Varying a nanobody against a YqcC-like protein

The surface this nanobody covers, on a YqcC-like domain-containing protein from Photobacterium, is part helix and part loop. The helices carry aromatic, aliphatic and basic side chains, while the loops add serines, prolines and further hydrophobic groups. Every structure and binding effect described here is computed, not measured.

Target sequence: MDRARHCHQLLEKLATVLQENGYWETKSPSVEALSSSQPFAIDTLRCEQWLQWVFIPKLSHLIAMNMALPAAFEISPYVEEAMKEAKGLVAILAVTRELDQLFKSK

Starting nanobody: EVQLVESGGGVVQPGGSLRLSCAASGFIFGNNDLYWYRQAAGIERELIASILNFFSTEYVDSVKGRFTISRDNSENTMYLQMNSLRAEDTGLYYCTAIGYRERGGYITYGALYWGQGTLVTVSS

The two are predicted to dock like this:
């Protein structure tokens, strides 16, 4: 399975897990909040909002446009800390850890 | 009026260097995602370098190690430093800003603006 197809499947799974745990919002944050200069938009977005409105759409756009994906990233440490007492953390981390493994630096 | 204006193109010998600039007016780059594309005659535009907010900079393999993308938010300008130029680097170079836009009550992620292009010719 190529990396782009695998990433797309994991993004769909992440969206499903967020929806199943009641995190999926129907109204977007402001353009200003979405354009934060801070890592993970920690000043303007909750972790689950960052996943839904920033992380998933950016990677989905790259895949849809046949653009090069990032060489590497790691998001699970942030997710684990930011959502450490949150409903559904185990299920969310299961997916983000697969994403981290898929984009592991060599 | 919003404009992205590329400059710094020209004629250069193989092995030479050029520095392209993409200056924004009427629009602040901020932390939007920024890209350089190039287009050789008769070919589709090719993404060659990107700065993605949160992610690392990325390059297409054919330019990796030779080109460096950067931004200077104080000058509202993005740069592409091109070293060790080759004949196959000849083409029209475009910059673009990609980010979020409100449209009809919805927020979408996609291309915001495109520049007009600056021509790079690498010839012996």
């Amino acid at each position: 399975m190529d990396r782009a197809r695998h990433c797309h499947q994991l993004l769909e799974k992440l969206a499903t897990v967020l929806q199943e745990n009641g995190y999926w919002e129907t109204k977007s944050p402001s353009v200003e909040a979405l354009s934060s200069s801070q890592p993970f938009a920690i000043d303007t977005l909750r972790c689950e909002q960052w996943l839904q409105w920033v992380f998933i759409p950016k990677l989905s756009h790259l895949i849809a446009m046949n653009m090069a994906l990032p060489a590497a990233f790691e998001i699970s440490p942030y997710v684990e800390e930011a959502m450490k007492e949150a409903k559904g953390l185990v299920a969310i981390l299961a997916v983000t850890r697969e994403l981290d493994q898929l984009f592991k630096s060599k | 009026e919003v404009q992205l204006v590329e400059s710094g193109g020209g004629v250069v010998q193989p092995g030479g260097s050029l520095r392209l600039s993409c200056a924004a007016s009427g629009f602040i780059f901020g932390n939007n995602d920024l890209y350089w594309y190039r287009q050789a005659a008769g070919i589709e535009r090719e993404l060659i370098a990107s700065i993605l907010n949160f992610f690392s900079t990325e390059y297409v393999d054919s330019v990796k190690g030779r080109f460096t993308i950067s931004r200077d938010n104080s000058e509202n300008t993005m740069y592409l430093q091109m070293n060790s130029l080759r004949a196959e680097d000849t083409g029209l170079y475009y910059c673009t800003a990609i980010g979020y836009r409100e449209r009809g009550g919805y927020i979408t992620y996609g291309a915001l603006y495109w520049g007009q292009g600056t021509l790079v010719t690498v010839s012996s």

Residues are numbered sequentially along each chain, not by an antibody scheme. Each variant is built on and compared with the running best, initially the starting nanobody.

Suppose the binder takes F54L/I107K. What happens to binding? Prediction: it probably weakens. Beforehand, Phe54 in CDR2 rests against the target's Phe40, Trp50 and Ile75, and Ile107 in CDR3 against its Leu34. The variant cannot be placed reliably, so poorer hydrophobic packing is only an inference.

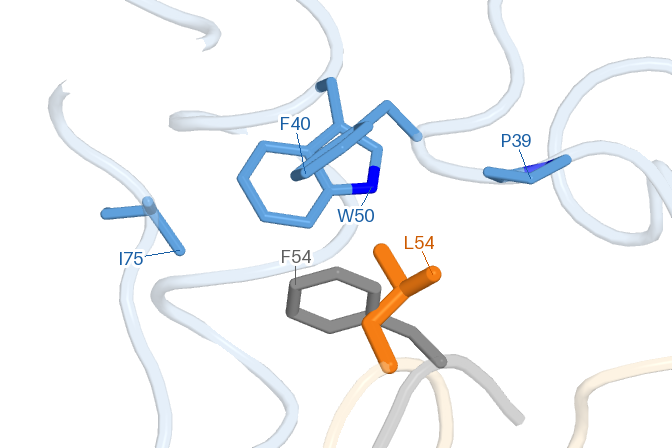
F54L beside target Phe40, Trp50 and Ile75, with the old side chain gray, the new one orange and target residues blue. In every panel, a dashed line is a polar contact in that particular model; the text goes by what most predictions agree on, which may be fewer bonds.

Which way does binding move with N31L/D33Q? Prediction: sharply downward. In CDR1, Asn31 touches target Ser37 and Asp33 forms a salt bridge with target Lys58. Neutral glutamine cannot keep that charge pairing, a plausible cost, though the new pose is uncertain.

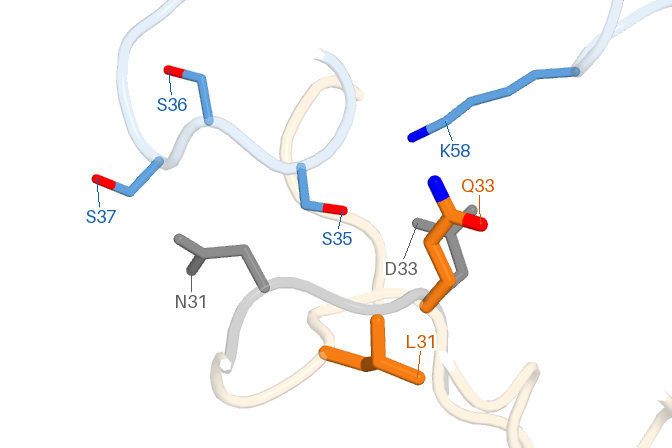
N31L/D33Q laid onto the earlier pose, near target Ser35, Ser36, Ser37 and Lys58.

Is I107L/L112E affinity-enhancing, affinity-reducing or neutral? Prediction: affinity-enhancing. In CDR3, Leu107 keeps the contact with target Leu34, adds Val31 and Ser28, and hydrogen-bonds to that serine through its backbone. Binder position 112, previously without a lasting contact, now grazes target His61 and Met65. Either mutation may be responsible, and both carry forward.

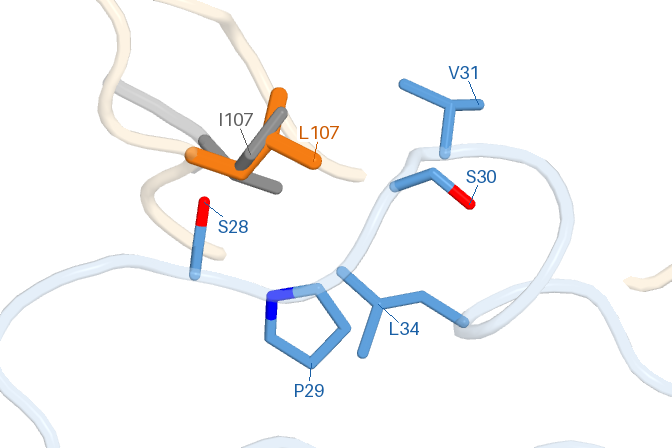
I107L beside target Ser28, Val31 and Leu34.

What happens if E112W is introduced? Prediction: binding likely weakens greatly. The binder's Glu112 only brushes target His61 and Met65, and no dependable pose emerges with tryptophan. Its bulk may fit badly, but such light contacts do not explain the drop.

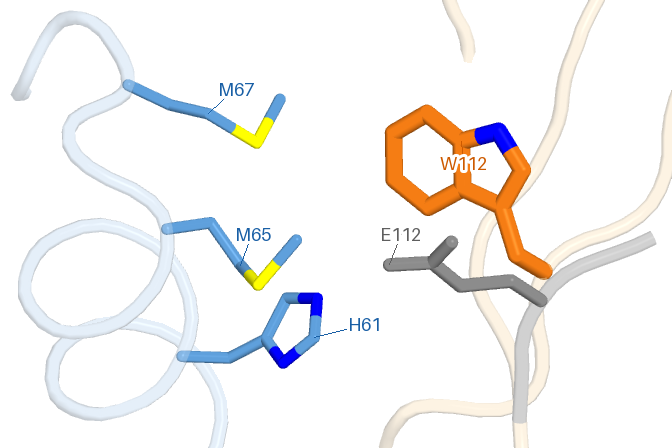
E112W near target His61, Met65 and Met67.

Where does Y100K/Y106N take binding? Prediction: far downward. In CDR3, Lys100 still meets target Leu34 but lacks the tyrosine's hydrogen bond to the backbone of Trp53. Binder position 106 trades packing against target Thr26 and Trp53 for hydrogen bonds to the backbones of Thr26 and Ser28. Losing both links to Trp53 may outweigh the new bonds.

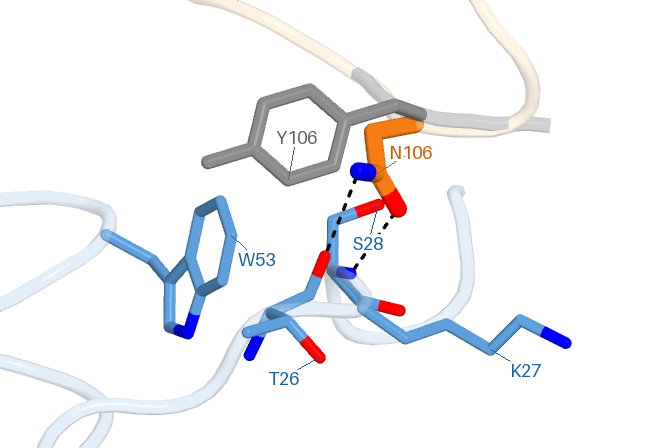
Y106N beside target Thr26, Ser28 and Trp53.

How should Y100F/E112S be categorised? Prediction: strongly affinity-reducing. Phenylalanine lacks the hydroxyl with which binder Tyr100 can bond to the backbone of target Trp53, and Ser112 removes a charge near target His61. Either could matter, and the variant's placement is unresolved.

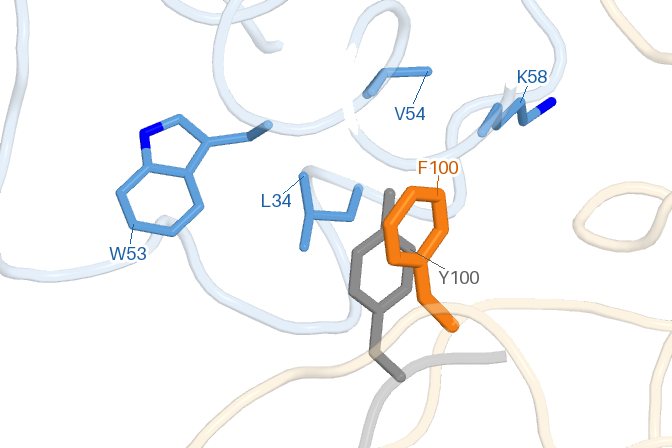
Y100F beside target Leu34, Trp53 and Lys58.

Suppose N31W/I98H goes in. How does binding respond? Prediction: it probably weakens. Binder Trp31 lies against target Val31 and Ser35 but gives up asparagine's hydrogen bonds to the backbones of Ser35 and Ser36. In CDR3, His98 adds a hydrogen bond to target His61 and packing against Met67, perhaps too little to compensate.

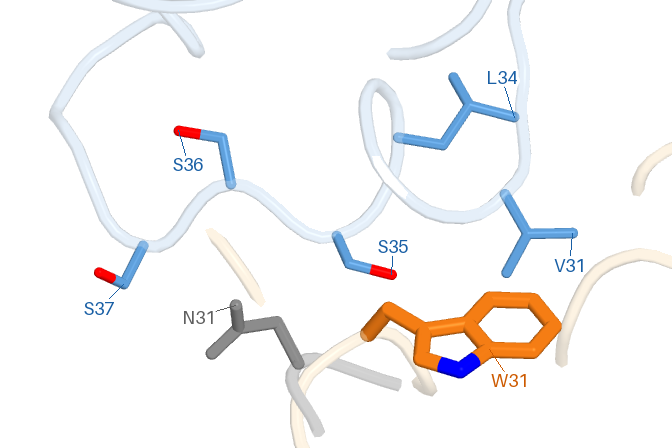
N31W beside target Val31, Ser35 and Ser36.

Which direction does binding move with N53L/Y109E? Prediction: steeply downward. Asn53 in CDR2 only skims target Ser36 and Lys58, whereas Tyr109 in CDR3 lies across target Pro57, Lys58 and His61. Glutamate seems a poor substitute for that ring, but there is no trustworthy pose, and neither mutation is isolated.

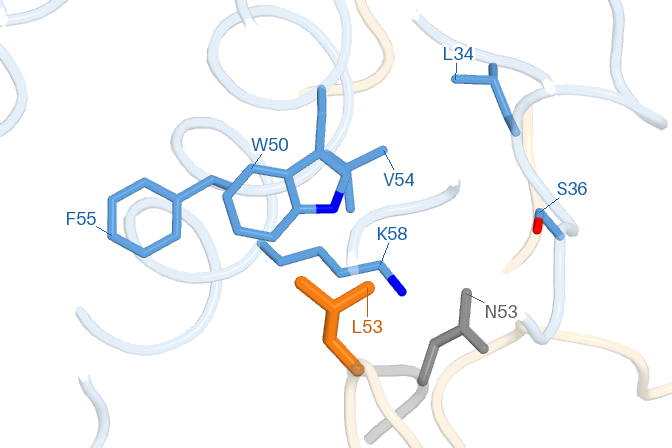
N53L laid onto the earlier pose, near target Leu34, Ser36 and Lys58.

Does F55I/E58M enhance affinity, reduce it or leave it alone? Prediction: a large reduction. In CDR2, Phe55 sits against target Leu59, Pro70 and Phe73, and Glu58 hydrogen-bonds to the backbone of target Ala71. The mutations remove both ring and carboxylate, leaving the new arrangement unclear.

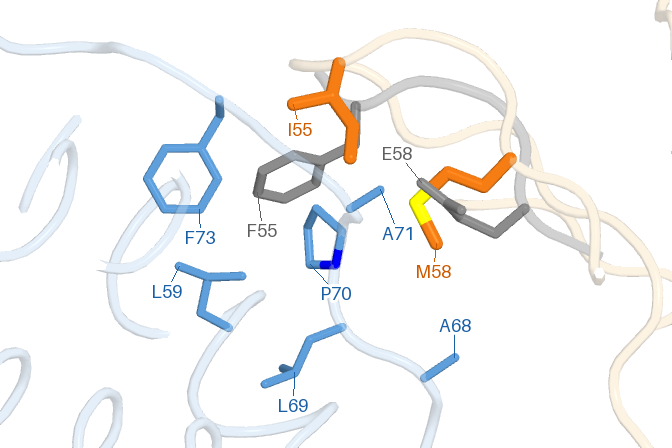
F55I/E58M near target Leu59, Pro70, Ala71 and Phe73.

What would F55L/G105A do to binding? Prediction: probably weaken it severely. Binder Leu55 holds none of the ring's contacts with target Leu59, Pro70 and Phe73, while Ala105 in CDR3 loses glycine's faint touch on target Ser28. Leucine may be too short to reach the hydrophobic patch.

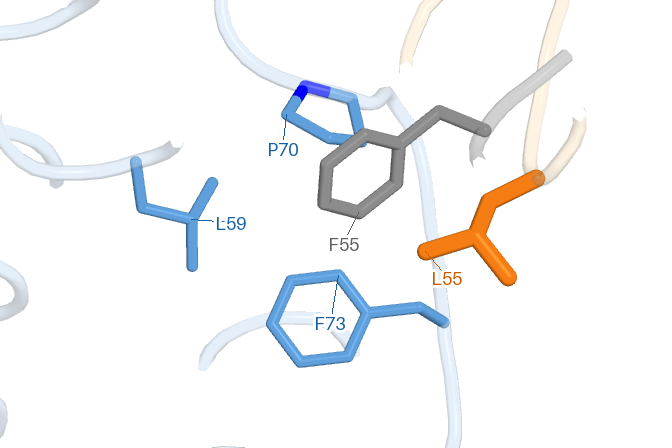
F55L near target Leu59, Pro70 and Phe73.

Which way does D33I/F55Y send binding? Prediction: a long way down. Binder Ile33 cannot form the salt bridge to target Lys58, and binder Tyr55 brings a hydroxyl to a nonpolar patch. Both are plausible penalties, though the complex is too uncertain to show either.

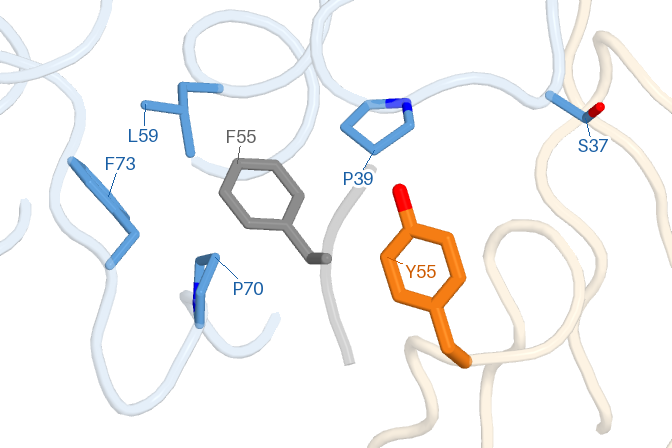
F55Y laid onto the earlier pose, near target Leu59, Pro70 and Phe73.

Is G30R/Y106S enhancing, reducing or neutral for affinity? Prediction: enhancing. Arg30 in CDR1 reaches target Ser35, where glycine has no stable partner. Binder Ser106 gives up packing against target Thr26 and Trp53 but hydrogen-bonds to both backbone and side chain of Ser28. Polar groups appear to suit this serine-rich stretch, and both mutations join the running best.

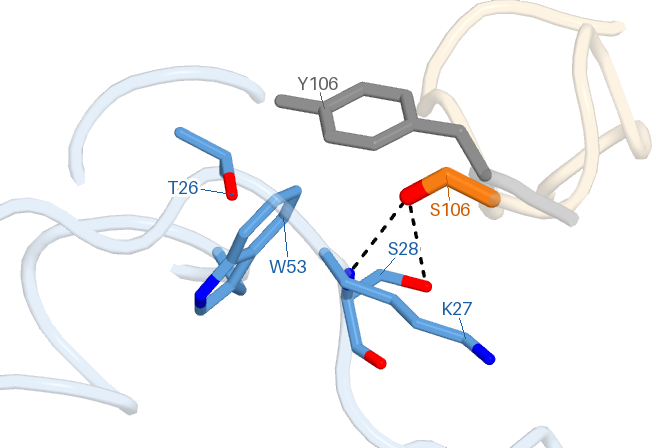
Y106S beside target Thr26, Ser28 and Trp53.

Suppose I28M/G110N is added. What follows? Prediction: binding likely weakens. Position 28 in CDR1 meets target Val31 either way, and position 110 in CDR3 still just grazes target His61. The contacts do not explain this result.

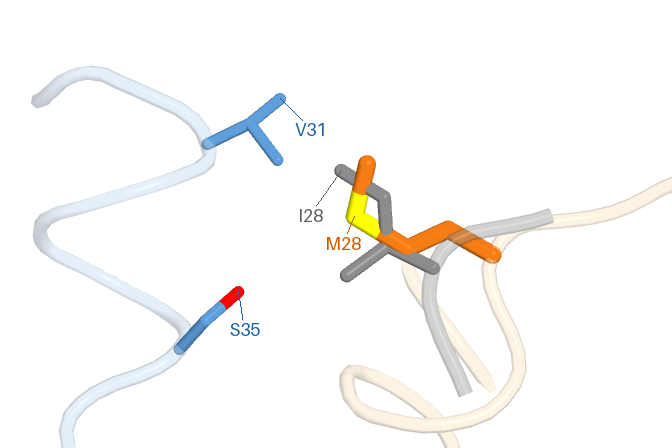
I28M near target Val31 and Ser35.

Where does binding go with L52K/E58L? Prediction: sharply downward. In CDR2, Lys52 loses leucine's packing against target Pro70 and only skims Leu62 and Ala68. Binder position 58 shifts from target Ala71 to Pro70. A positive charge among these nonpolar groups may be costly, as may losing the glutamate.

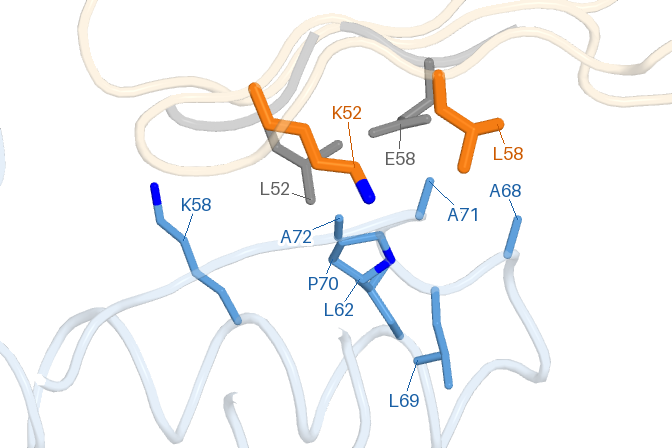
L52K/E58L near target Leu62, Ala68, Pro70 and Ala71.

Which category fits S106G? Prediction: affinity-reducing. Binder Gly106 loses serine's hydrogen bonds to target Ser28 and hardly touches it. Contacts also shift elsewhere, but this lone mutation suggests the hydroxyl helps anchor CDR3.

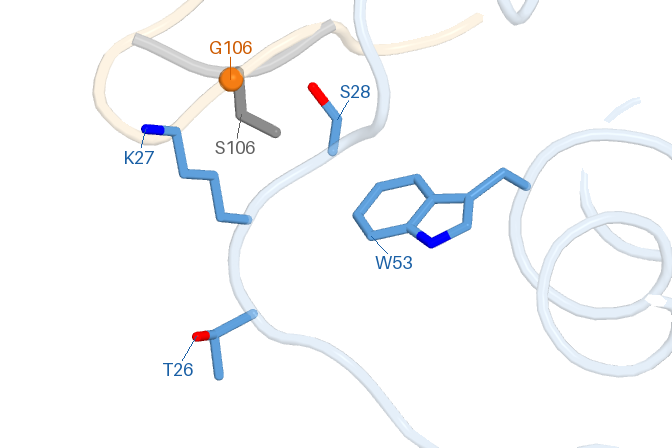
S106G beside target Thr26, Lys27 and Ser28.

What happens to binding with N53Q? Prediction: it likely improves. In the running best, Asn53 has a backbone hydrogen bond to target Lys58. Gln53 bonds to that lysine and also to the backbones of target Leu34 and Ser36, while binder Asn31 and Tyr100 gain contacts with the lysine. The extra methylene probably brings the amide within reach of more partners. This mutation is kept.

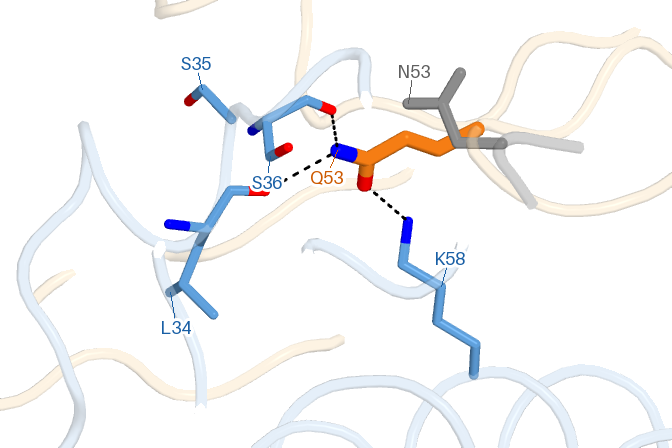
N53Q beside target Leu34, Ser36 and Lys58.

In which direction does D33W/E58D move binding? Prediction: far downward. Binder Trp33 spreads over target Lys58, Leu59 and Leu62 but forfeits the salt bridge. The binder's shorter Asp58 loses the hydrogen bond to target Ala71, and its Gln53 loses those to target Leu34 and Lys58. Extra packing apparently cannot replace these polar links.

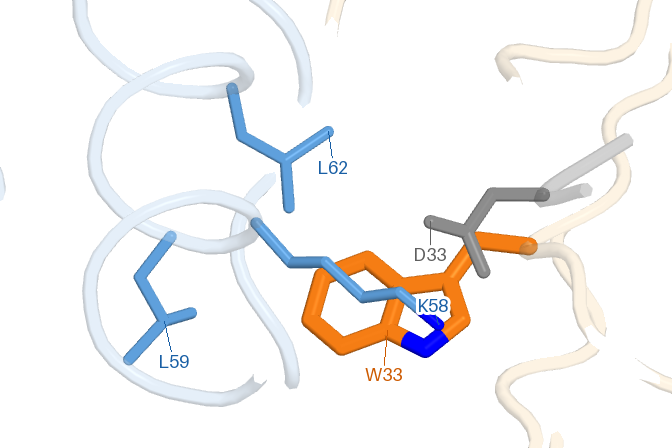
D33W beside target Lys58, Leu59 and Leu62.

Is F54L alone enhancing, reducing or neutral? Prediction: affinity-reducing. Binder Leu54 keeps target Trp50 and Val54 but exchanges the target's Phe40 and Ala41 for its Phe55 and Lys58. The larger aromatic ring probably spans the gap between helix and loop better.

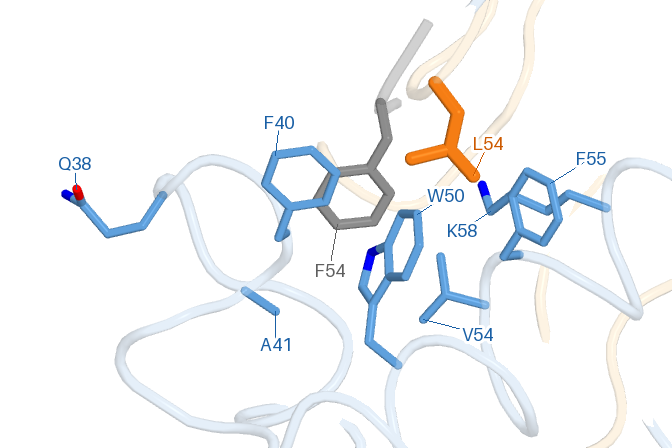
F54L among target Phe40, Ala41, Trp50 and Val54.

The best design overall carries G30R/N53Q/Y106S/I107L/L112E and is predicted to bind far better than the start.

Its sequence: EVQLVESGGGVVQPGGSLRLSCAASGFIFRNNDLYWYRQAAGIERELIASILQFFSTEYVDSVKGRFTISRDNSENTMYLQMNSLRAEDTGLYYCTAIGYRERGGSLTYGAEYWGQGTLVTVSS

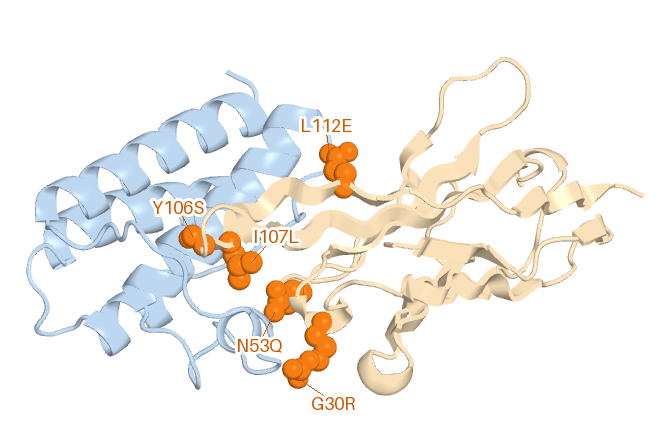
The final complex, with the target pale blue, the binder pale orange and side chains that differ from the start as orange spheres.

What does this target want from a binder? The predictions favor phenylalanines at binder positions 54 and 55, the first against target Phe40 and Trp50, the second against target Pro70 and Phe73. Around target Lys58, they favor an acid at binder position 33, glutamine's long amide at 53, and tyrosines at 100 and 109. Along the target stretch from Ser28 to Ser36, they favor a small hydroxyl at binder position 106, leucine at 107 and polar side chains at 30 and 31. Binder glutamates at 58 and 112 add hydrogen bonds to target Ala71 and His61, respectively.

The predictions argue against shrinking the CDR2 rings, trading the salt bridge or hydrogen bonds for hydrophobic bulk, and placing lysine at binder position 52 or tryptophan at 112. Single mutations support the preferences at 53, 54, 106 and 112, while the others rest on paired mutations and deserve more caution.